# Tuning an antibody Fv against a RelE family toxin

The target is a RelE family toxin from a type II toxin-antitoxin system of Ferroplasma acidiphilum. Its site spans the N-terminus and first strand, the helices that follow, and a short stretch nearer the C-terminus.

Target sequence: MTFEIVLTNEAENFIKKCDKDIRNRILKSIRRLEDDPEIEKPLTSILTGLWSLRIVDYRAIYQIKNNKLTVVVIKIGHRKNVY

Starting Fv: VH: EVQLQESGPSLVKPSQTLSLTCSVTGDSITNHFWSWIRKFPGNKLEYMGYINPFGSTYYHPSLKSRISITRDTSKNQYYLQLNSVTTEDTATYYCARTGSSYWGQGTSVTVSS VL: DIVLTQSPATLSVTPGDSVSLSCRASQSVSYSLHWYQQKSHESPRLLIKYAVLLESGIPSRFSGSGSGTDFTLSINSVETEDFGMYFCQQSFYYPRTFGGGTKLEIK

Modelled complex:
């Protein structure tokens, strides 16, 4: 079942500051959520309802809107300080 | 391989309803978003609307009062109805899997007296 | 509706030239901007998804750049098979919209 991807302004701003190769890698990884939004395990506790996609040294925090078949990529950051 | 084929009339009179069928092979219409797109004389493309895997529809606001997109999952087909057509609805109509290179060949529809 | 303005409307080039096609959005569409090619008597073909991702089977002479409101499709060393129409399309806002197109033609 296919999902549509929406990136917030915060996620866009992070990506556009990246080098070309890193930007392409991030977007290619995010695109996989179109077909498999549950490829990772969901976050727990205070972050319940959110998910984290692993992208080498980066993480993309996203929400799955199942009733609209939409994935909202909320924010992207380095794995050490994205949470 | 995914293939799409439009079928329907090539000529429709003003005020009538345009009805088109998209037949899909090689993929289930319940797993993707499926679109109707039209190309006007002068090479302008318009995204008319789409139907999602749940059967929910999304229409261009300018068409909302006269467009309907439906499907028959047992036939793996989805449909376009456009009511009350005018000569401004003359276009080539395409069905497509949304966001992909899987488009039908297109069917030319002329609205004329 | 989001208006996508493509420029130039027509681009006349000789095979081997490198070209850039512009698409400007009336408001930010983030990375949700895609590029299609349509040759005469053919259906559109997806070239670039999410502004920068080259589709499988598309020659590497095609590339995309930009985000937000300003986007570019580049063709390095145009080949004779590249002549035709090019459209940008956004999927960030409902309804999805297309640009008016750029015709790439032989000089």
């Amino acid at each position: 079942m296919t999902f549509e991807i929406v990136l917030t302004n915060e996620a866009e701003n992070f990506i556009k500051k990246c080098d070309k190769d890193i930007r392409n890698r991030i977007l290619k990884s995010i695109r996989r959520l179109e077909d498999d939004p549950e490829i990772e395990k969901p976050l727990t506790s205070i972050l319940t309802g959110l998910w984290s996609l692993r992208i080498v040294d980066y993480r993309a925090i996203y929400q799955i809107k199942n009733n609209k078949l939409t994935v909202v990529v909320i924010k992207i950051g380095h794995r050490k300080n994205v949470y | 391989e995914v293939q799409l084929q439009e079928s329907g009339p090539s000529l429709v009179k003003p005020s009538q309803t345009l009805s088109l069928t998209c037949s899909v092979t090689g993929d289930s219409i319940t797993n993707h978003f499926w679109s109707w797109i039209r190309k006007f004389p002068g090479n302008k493309l318009e995204y008319m609307g789409y139907i999602n895997p749940f059967g929910s529809t999304y229409y261009h606001p300018s068409l909302k009062s006269r467009i309907s997109i439906t499907r028959d999952t047992s036939k793996n087909q989805y449909y376009l109805q456009l009511n009350s057509v005018t000569t401004e609805d003359t276009a080539t109509y395409y069905c497509a899997r949304t966001g992909s290179s899987y488009w039908g060949q297109g069917t030319s529809v002329t609205v004329s007296s | 509706d989001i208006v996508l303005t493509q420029s130039p409307a027509t681009l006349s080039v000789t095979p081997g030239d490198s070209v850039s096609l512009s698409c400007r959005a009336s408001q930010s569409v983030s990375y949700s901007l895609h590029w299609y090619q349509q040759k005469s008597h053919e259906s559109p073909r997806l070239l670039i998804k999410y502004a920068v991702l080259l589709e499988s089977g598309i020659p590497s002479r095609f590339s995309g750049s930009g985000s937000g409101t300003d986007f570019t499709l580049s063709i390095n060393s145009v080949e004779t098979e590249d002549f035709g129409m090019y459209f940008c399309q956004q999927s960030f806002y409902y309804p999805r919209t297309f640009g008016g197109g750029t015709k790439l033609e032989i000089k």

All structures and outcomes here are model predictions, with no experimental test behind them. Numbering is sequential along each chain, and residues labelled heavy or light belong to the antibody.

At the start, the heavy chain covered target Met1, Thr2, Glu4 and Leu69. The light chain lay across the helices from target Glu12 to Glu34 and also reached the first strand.

## 1. Heavy Asn31→Arg + heavy Phe54→Leu

Predicted affinity rose. Heavy Arg31 in CDR-H1 kept the hydrogen bonds to target Thr2, which use the antibody's backbone. In CDR-H2, heavy Leu54 covered target Met1 and Leu69 as the ring had, a reasonable match of greasy side chains. These similar contacts do not explain the gain, but the pair became the running best.

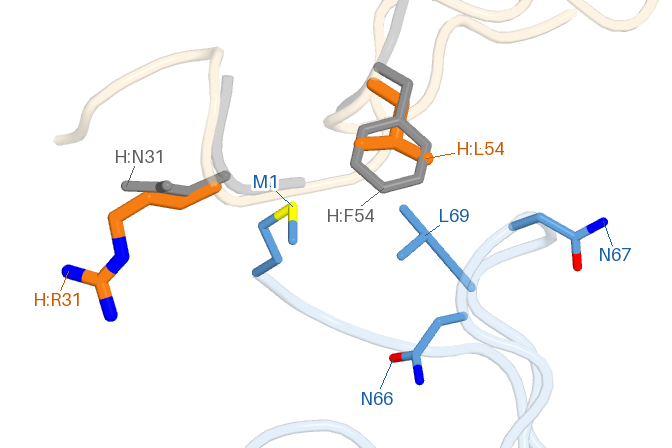
Heavy Phe54→Leu + heavy Asn31→Arg with target Met1, Asn66, Asn67 and Leu69, showing old side chains in gray, new ones in orange and target residues in blue. Each close-up shows one of several predicted models, with close polar atoms joined by dashes; the text goes by what most predictions agree on, which may be fewer bonds.

## 2. Light Tyr31→Phe

Predicted affinity stayed about level. Without its hydroxyl, this CDR-L1 residue lost a hydrogen bond to the target Lys16 backbone, and light Gly68 lost its bond to target Glu12. The ring still lay against target Glu12, Ile15, Lys16, Arg23 and Leu27 and added Leu7, so packing seemed to matter more than the hydroxyl. The running best kept tyrosine.

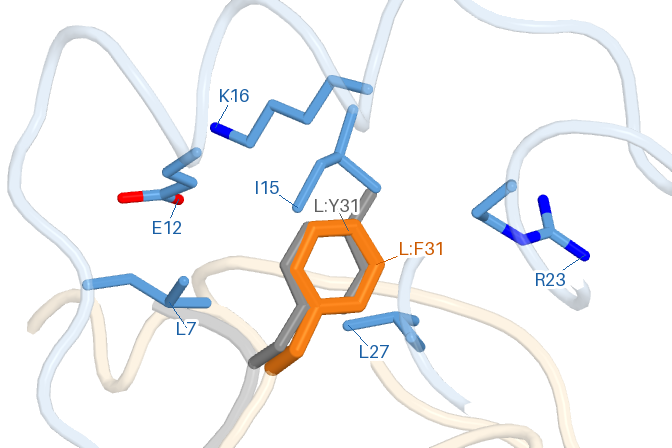
Light Tyr31→Phe among target Leu7, Glu12, Ile15, Lys16, Arg23 and Leu27.

## 3. Light Tyr50→Leu

The modelled interaction got weaker. In CDR-L2, the tyrosine had rested against target Ile5, Arg31 and Glu34 while hydrogen bonding to that glutamate. Leucine, shorter and without a polar tip, only grazed target Leu27 and Arg31. Losing both reach and the bond probably explains the drop, and tyrosine stayed.

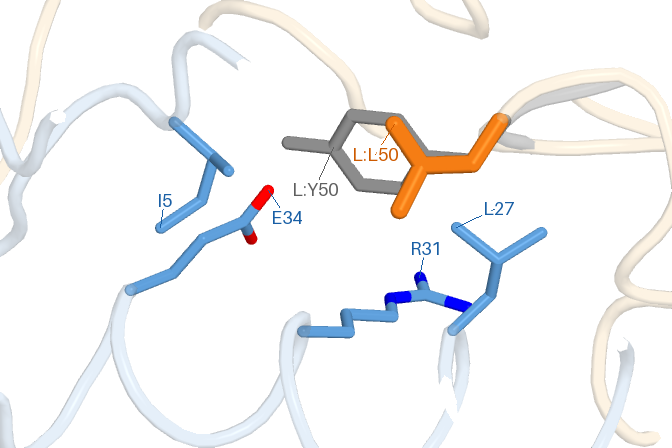
Light Tyr50→Leu with target Ile5, Leu27, Arg31 and Glu34.

## 4. Heavy Arg31→Pro + light Leu53→Ala

This mutant came out far behind in the prediction and was dropped. Light Leu53 had filled the space along target Asn24, Leu27, Lys28 and Arg31, whereas alanine just brushed the last two. Heavy Pro31 preserved the bonds to target Thr2, though heavy Leu54 lost target Met1 and light Tyr31 lost its hydrogen bond. The emptied helix surface is a plausible cause, but proline may have contributed.

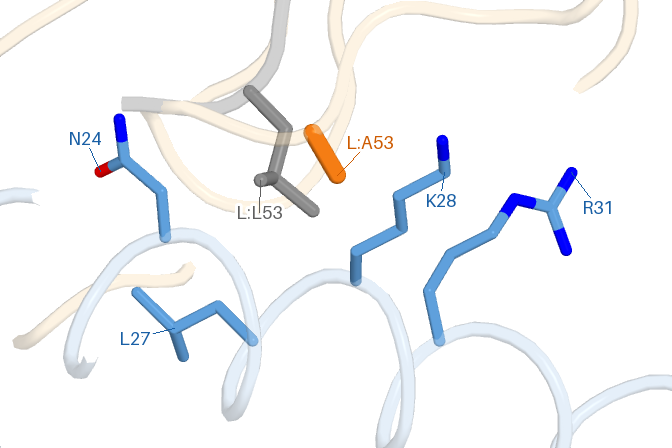
Light Leu53→Ala beside target Asn24, Leu27, Lys28 and Arg31.

## 5. Heavy Pro53→Tyr + light Ser30→Tyr

Predicted affinity fell sharply, and the complex could not be modelled reliably. Heavy Pro53 had nestled against target Met1 and Leu69, and light Ser30 against target Glu12. A large ring may have crowded either spot. Neither change was kept.

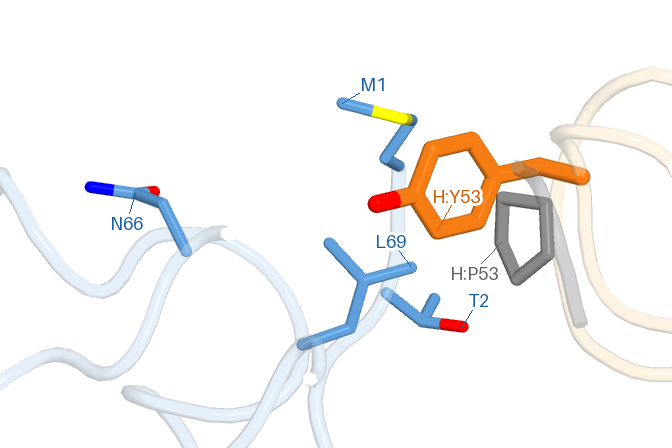
Heavy Pro53→Tyr laid onto the earlier pose, with target Met1, Thr2, Asn66 and Leu69.

## 6. Light Lys49→Asp + light Leu53→Trp

The predicted effect was strongly negative, leaving no trustworthy docked structure. Framework light Lys49 had sat near the like-charged target Arg31, but also formed a salt bridge with target Glu34. Aspartate could have swapped that bridge for repulsion, while tryptophan may have been too bulky for the helix surface. The pair was discarded.

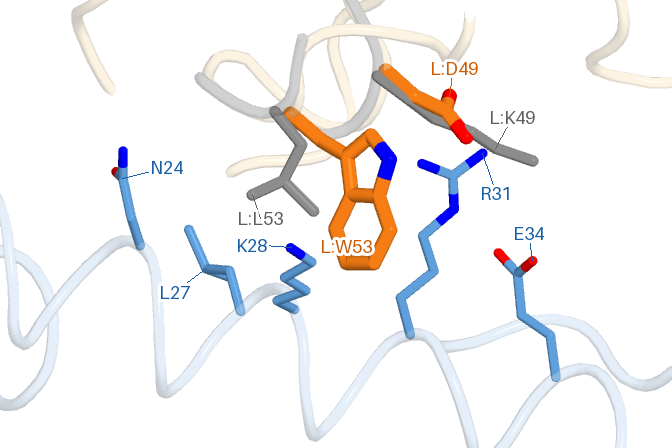
Light Leu53→Trp + light Lys49→Asp overlaid on the earlier pose, with target Asn24, Leu27, Lys28, Arg31 and Glu34.

## 7. Heavy Thr98→Asn

The modelled interaction got stronger. Neither residue at this CDR-H3 position touched the target consistently, but light Tyr94 gained a hydrogen bond to target Glu4. The benefit may have been indirect, through the arrangement of neighbouring loops. This mutant became the running best.

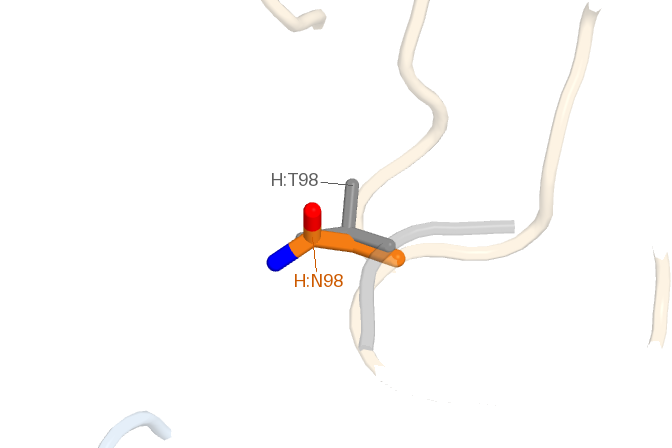
Heavy Thr98→Asn, with no target residue close enough to draw.

## 8. Heavy Leu54→Thr + light Arg96→Val

Predicted affinity was lower. Heavy Leu54 had been touching target Asn67 and Leu69, and the smaller threonine reached only Leu69. In CDR-L3, valine gave up the arginine's salt bridge to target Glu4 and made no lasting contact. Either loss could have mattered, and both changes were set aside.

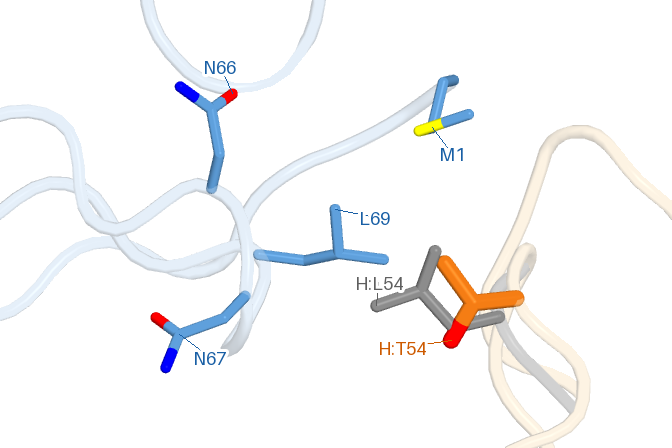
Heavy Leu54→Thr near target Met1, Asn66, Asn67 and Leu69.

## 9. Heavy Pro53→Val + light Ser30→Tyr + light Tyr31→Leu + light Tyr94→Phe

The prediction put this mutant far behind, with its placement on the target uncertain. It removed the light Tyr31 ring from the helices and the light Tyr94 hydroxyl that bonded to target Glu4. It also altered both compact positions from mutant 5. No single cause could be picked out, and the running best stood.

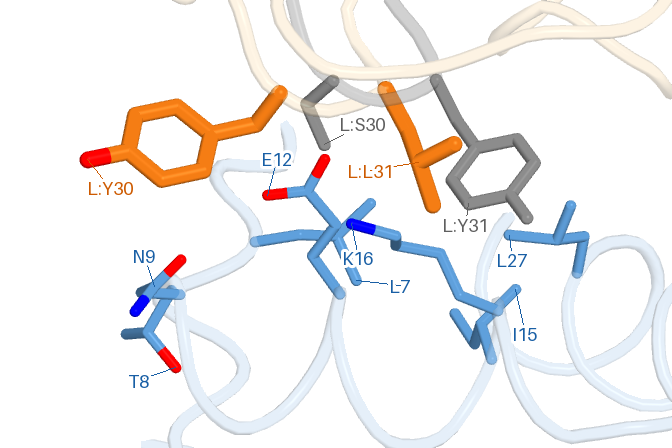
Light Tyr31→Leu + light Ser30→Tyr with target Leu7, Thr8, Asn9, Glu12, Ile15, Lys16 and Leu27.

## 10. Heavy Pro53→Trp + light Phe92→Leu + light Tyr94→Lys + light Arg96→Tyr

Predicted affinity fell a long way, and the set was dropped. Target Glu4 still had partners, now a salt bridge from light Lys94 and a hydrogen bond from light Tyr96, and light Leu92 met target Val6. Heavy Trp53 spread over target Met1, Thr2, Phe3 and Leu69 and bonded to the Thr2 backbone. However, heavy Arg31 lost its bonds to target Thr2, suggesting that the new contacts displaced more useful ones.

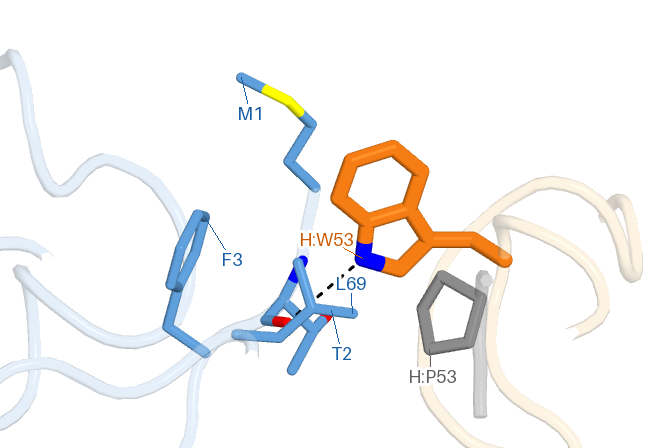
Heavy Pro53→Trp against target Met1, Thr2, Phe3 and Leu69.

## 11. Heavy Tyr58→Asp + light Ser28→Phe + light Tyr31→Phe + light Tyr93→Lys

This combination came out ahead in the prediction and became the running best. Light Ser28 had only skimmed target Glu12, while phenylalanine covered target Thr8, Asn9 and Glu12. Light Phe31 held target Glu12, Ile15, Lys16 and Leu27 without the hydrogen bond. Heavy 58 and light 93 made no persistent contact before or after.

Elsewhere, heavy Asn98 bonded to target Glu4, light Ser30 reached target Leu7 and light Val52 met target Arg23, while light Leu53 left target Arg31. Since light Tyr31→Phe alone had been neutral, the new ring at light 28 is an appealing explanation, though it was never isolated.

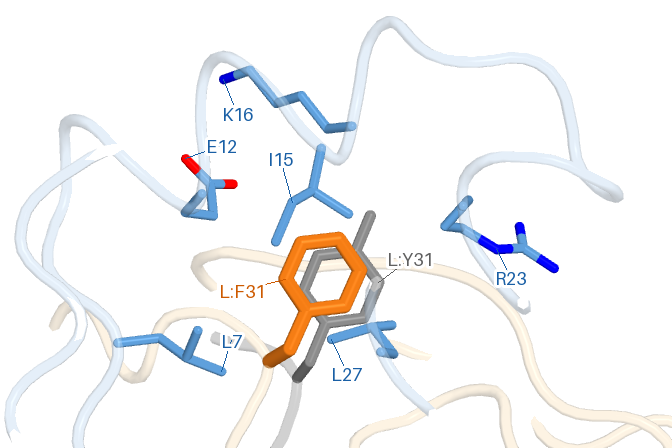
Light Tyr31→Phe with target Leu7, Glu12, Ile15, Lys16, Arg23 and Leu27.

## 12. Light Phe31→Met + light Phe92→Ile

The predicted effect was negative. Light Met31 kept target Glu12 and Ile15 and picked up Leu7, but let go of Lys16 and Leu27. Light Ile92 made only glancing contact with target Val6 and Leu7, where the ring had sat against Val6. Broad aromatic faces may fill these spots better, and both rings stayed.

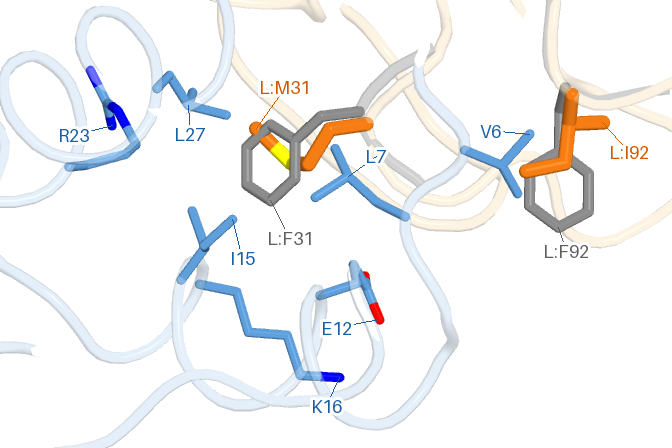
Light Phe31→Met + light Phe92→Ile with target Val6, Leu7, Glu12, Ile15, Lys16, Arg23 and Leu27.

## 13. Light Tyr50→Lys

The modelled interaction got much weaker, and no dependable binding geometry emerged. Lysine could in principle pair with target Glu34, but it lacks the ring that lay against target Ile5 and Arg31. It would also add positive charge near that arginine. As with leucine, the result suggests that tyrosine's shape and hydroxyl suit this spot, and it was retained.

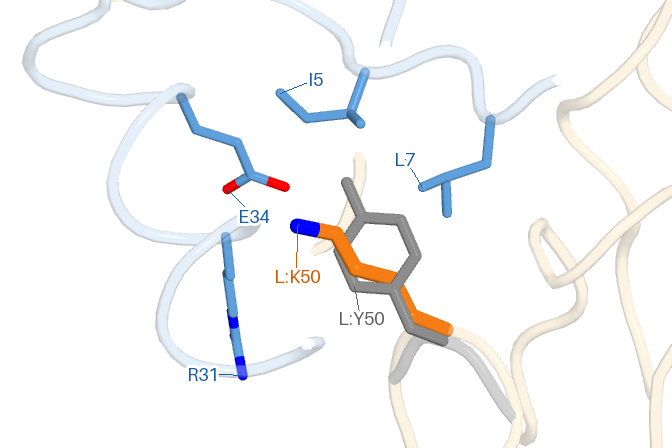
Light Tyr50→Lys superposed on the earlier pose, with target Ile5, Leu7, Arg31 and Glu34.

## 14. Light Phe92→Tyr

Predicted affinity was essentially unchanged. Both rings leaned on target Val6, and the hydroxyl found no partner on the target, so it apparently added little. The running best kept phenylalanine.

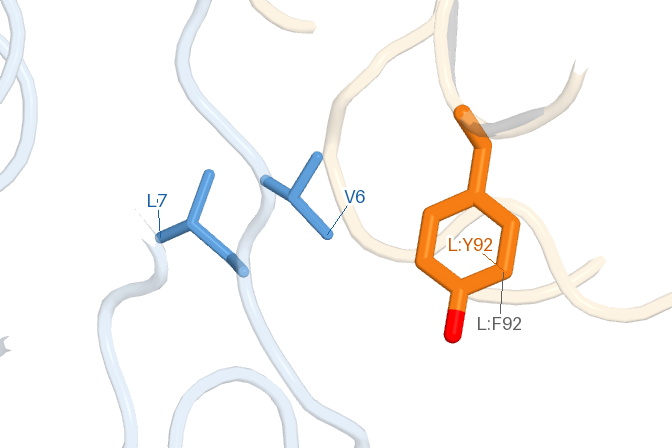
Light Phe92→Tyr beside target Val6 and Leu7.

## 15. Heavy Pro53→Arg + light Phe28→Met

Predicted affinity fell. Light Met28 touched only target Asn9, giving up Thr8 and Glu12. Heavy Arg53 kept target Leu69 but traded Met1 for Thr2, while heavy His32 and Asn98 picked up target Met1. As in mutant 10, heavy Arg31 lost its bonds to target Thr2. Either region could account for the decline, and neither change was carried forward.

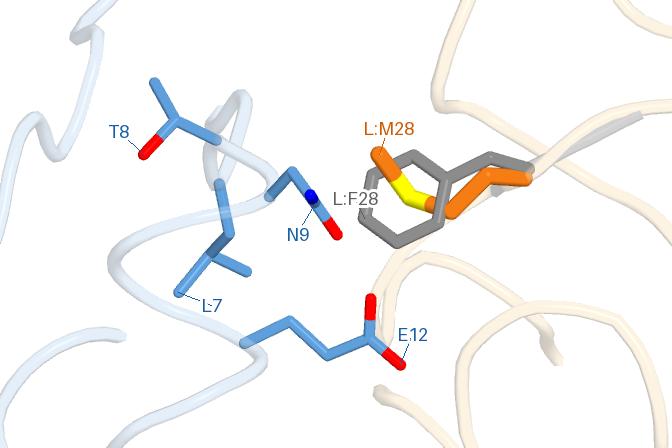
Light Phe28→Met with target Leu7, Thr8, Asn9 and Glu12.

## 16. Heavy Leu54→Phe + light Ser30→Arg

Predicted affinity was far lower, with no credible placement on the target, and the running best stayed. Heavy Leu54 had covered target Met1, Asn67 and Leu69. Light Ser30 had tucked against target Leu7 and Glu12, bonding to the Leu7 backbone. The starting design had accommodated phenylalanine at heavy 54, so crowding by arginine is the likelier cause, despite the nearby acid.

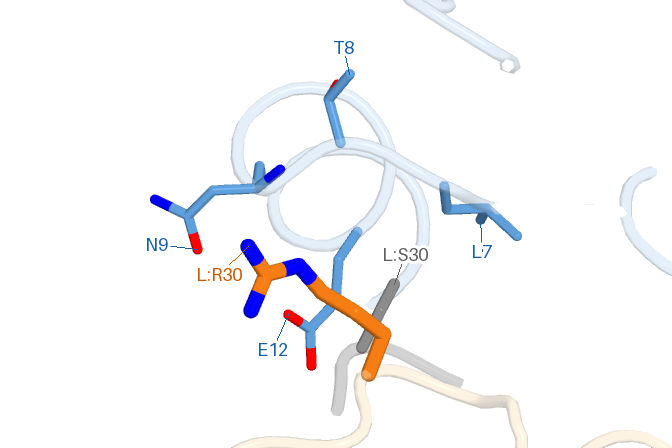
Light Ser30→Arg near target Leu7, Thr8, Asn9 and Glu12.

## What this target wants from a binder

Mutant 11 was the overall best, far ahead of the start in the prediction and with a confidently modelled interface. It carried heavy Asn31→Arg + Phe54→Leu + Tyr58→Asp + Thr98→Asn and light Ser28→Phe + Tyr31→Phe + Tyr93→Lys.

Final Fv: VH: EVQLQESGPSLVKPSQTLSLTCSVTGDSITRHFWSWIRKFPGNKLEYMGYINPLGSTDYHPSLKSRISITRDTSKNQYYLQLNSVTTEDTATYYCARNGSSYWGQGTSVTVSS VL: DIVLTQSPATLSVTPGDSVSLSCRASQFVSFSLHWYQQKSHESPRLLIKYAVLLESGIPSRFSGSGSGTDFTLSINSVETEDFGMYFCQQSFKYPRTFGGGTKLEIK

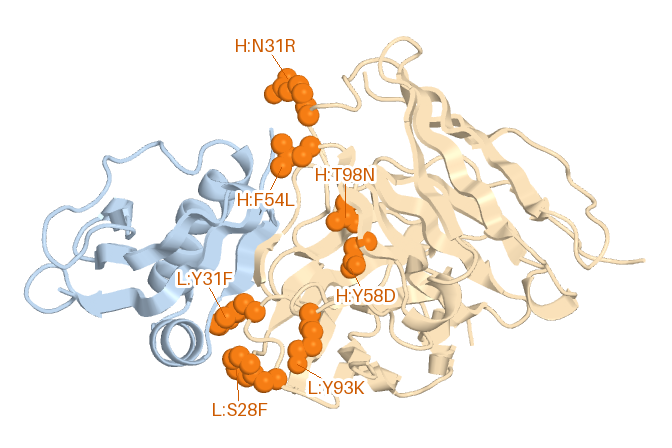
The whole final complex, with the target in pale blue, the binder in pale orange and side chains that differ from the start as orange spheres.

On the helices, the predictions favor aromatic cover. The clearest case is tyrosine at light 50, spanning target Ile5, Arg31 and Glu34. With less direct evidence, they favor phenylalanine or tyrosine at light 31, phenylalanine at light 28 and a medium-sized hydrophobe at light 53.

Along the first strand, they favor a ring at light 92 against target Val6, and donors or positive charge around target Glu4, supplied by heavy Asn98, light Tyr94 and light Arg96. Near the N-terminus, they favor intact bonds from the heavy 31 backbone to target Thr2, with heavy Pro53 and Leu54 over target Met1 and Leu69.

The predictions argue against swapping light Tyr50 for leucine or lysine. Bulk at light 30 and any replacement of heavy Pro53 also look best avoided: every such mutant came out behind, although each carried other changes too.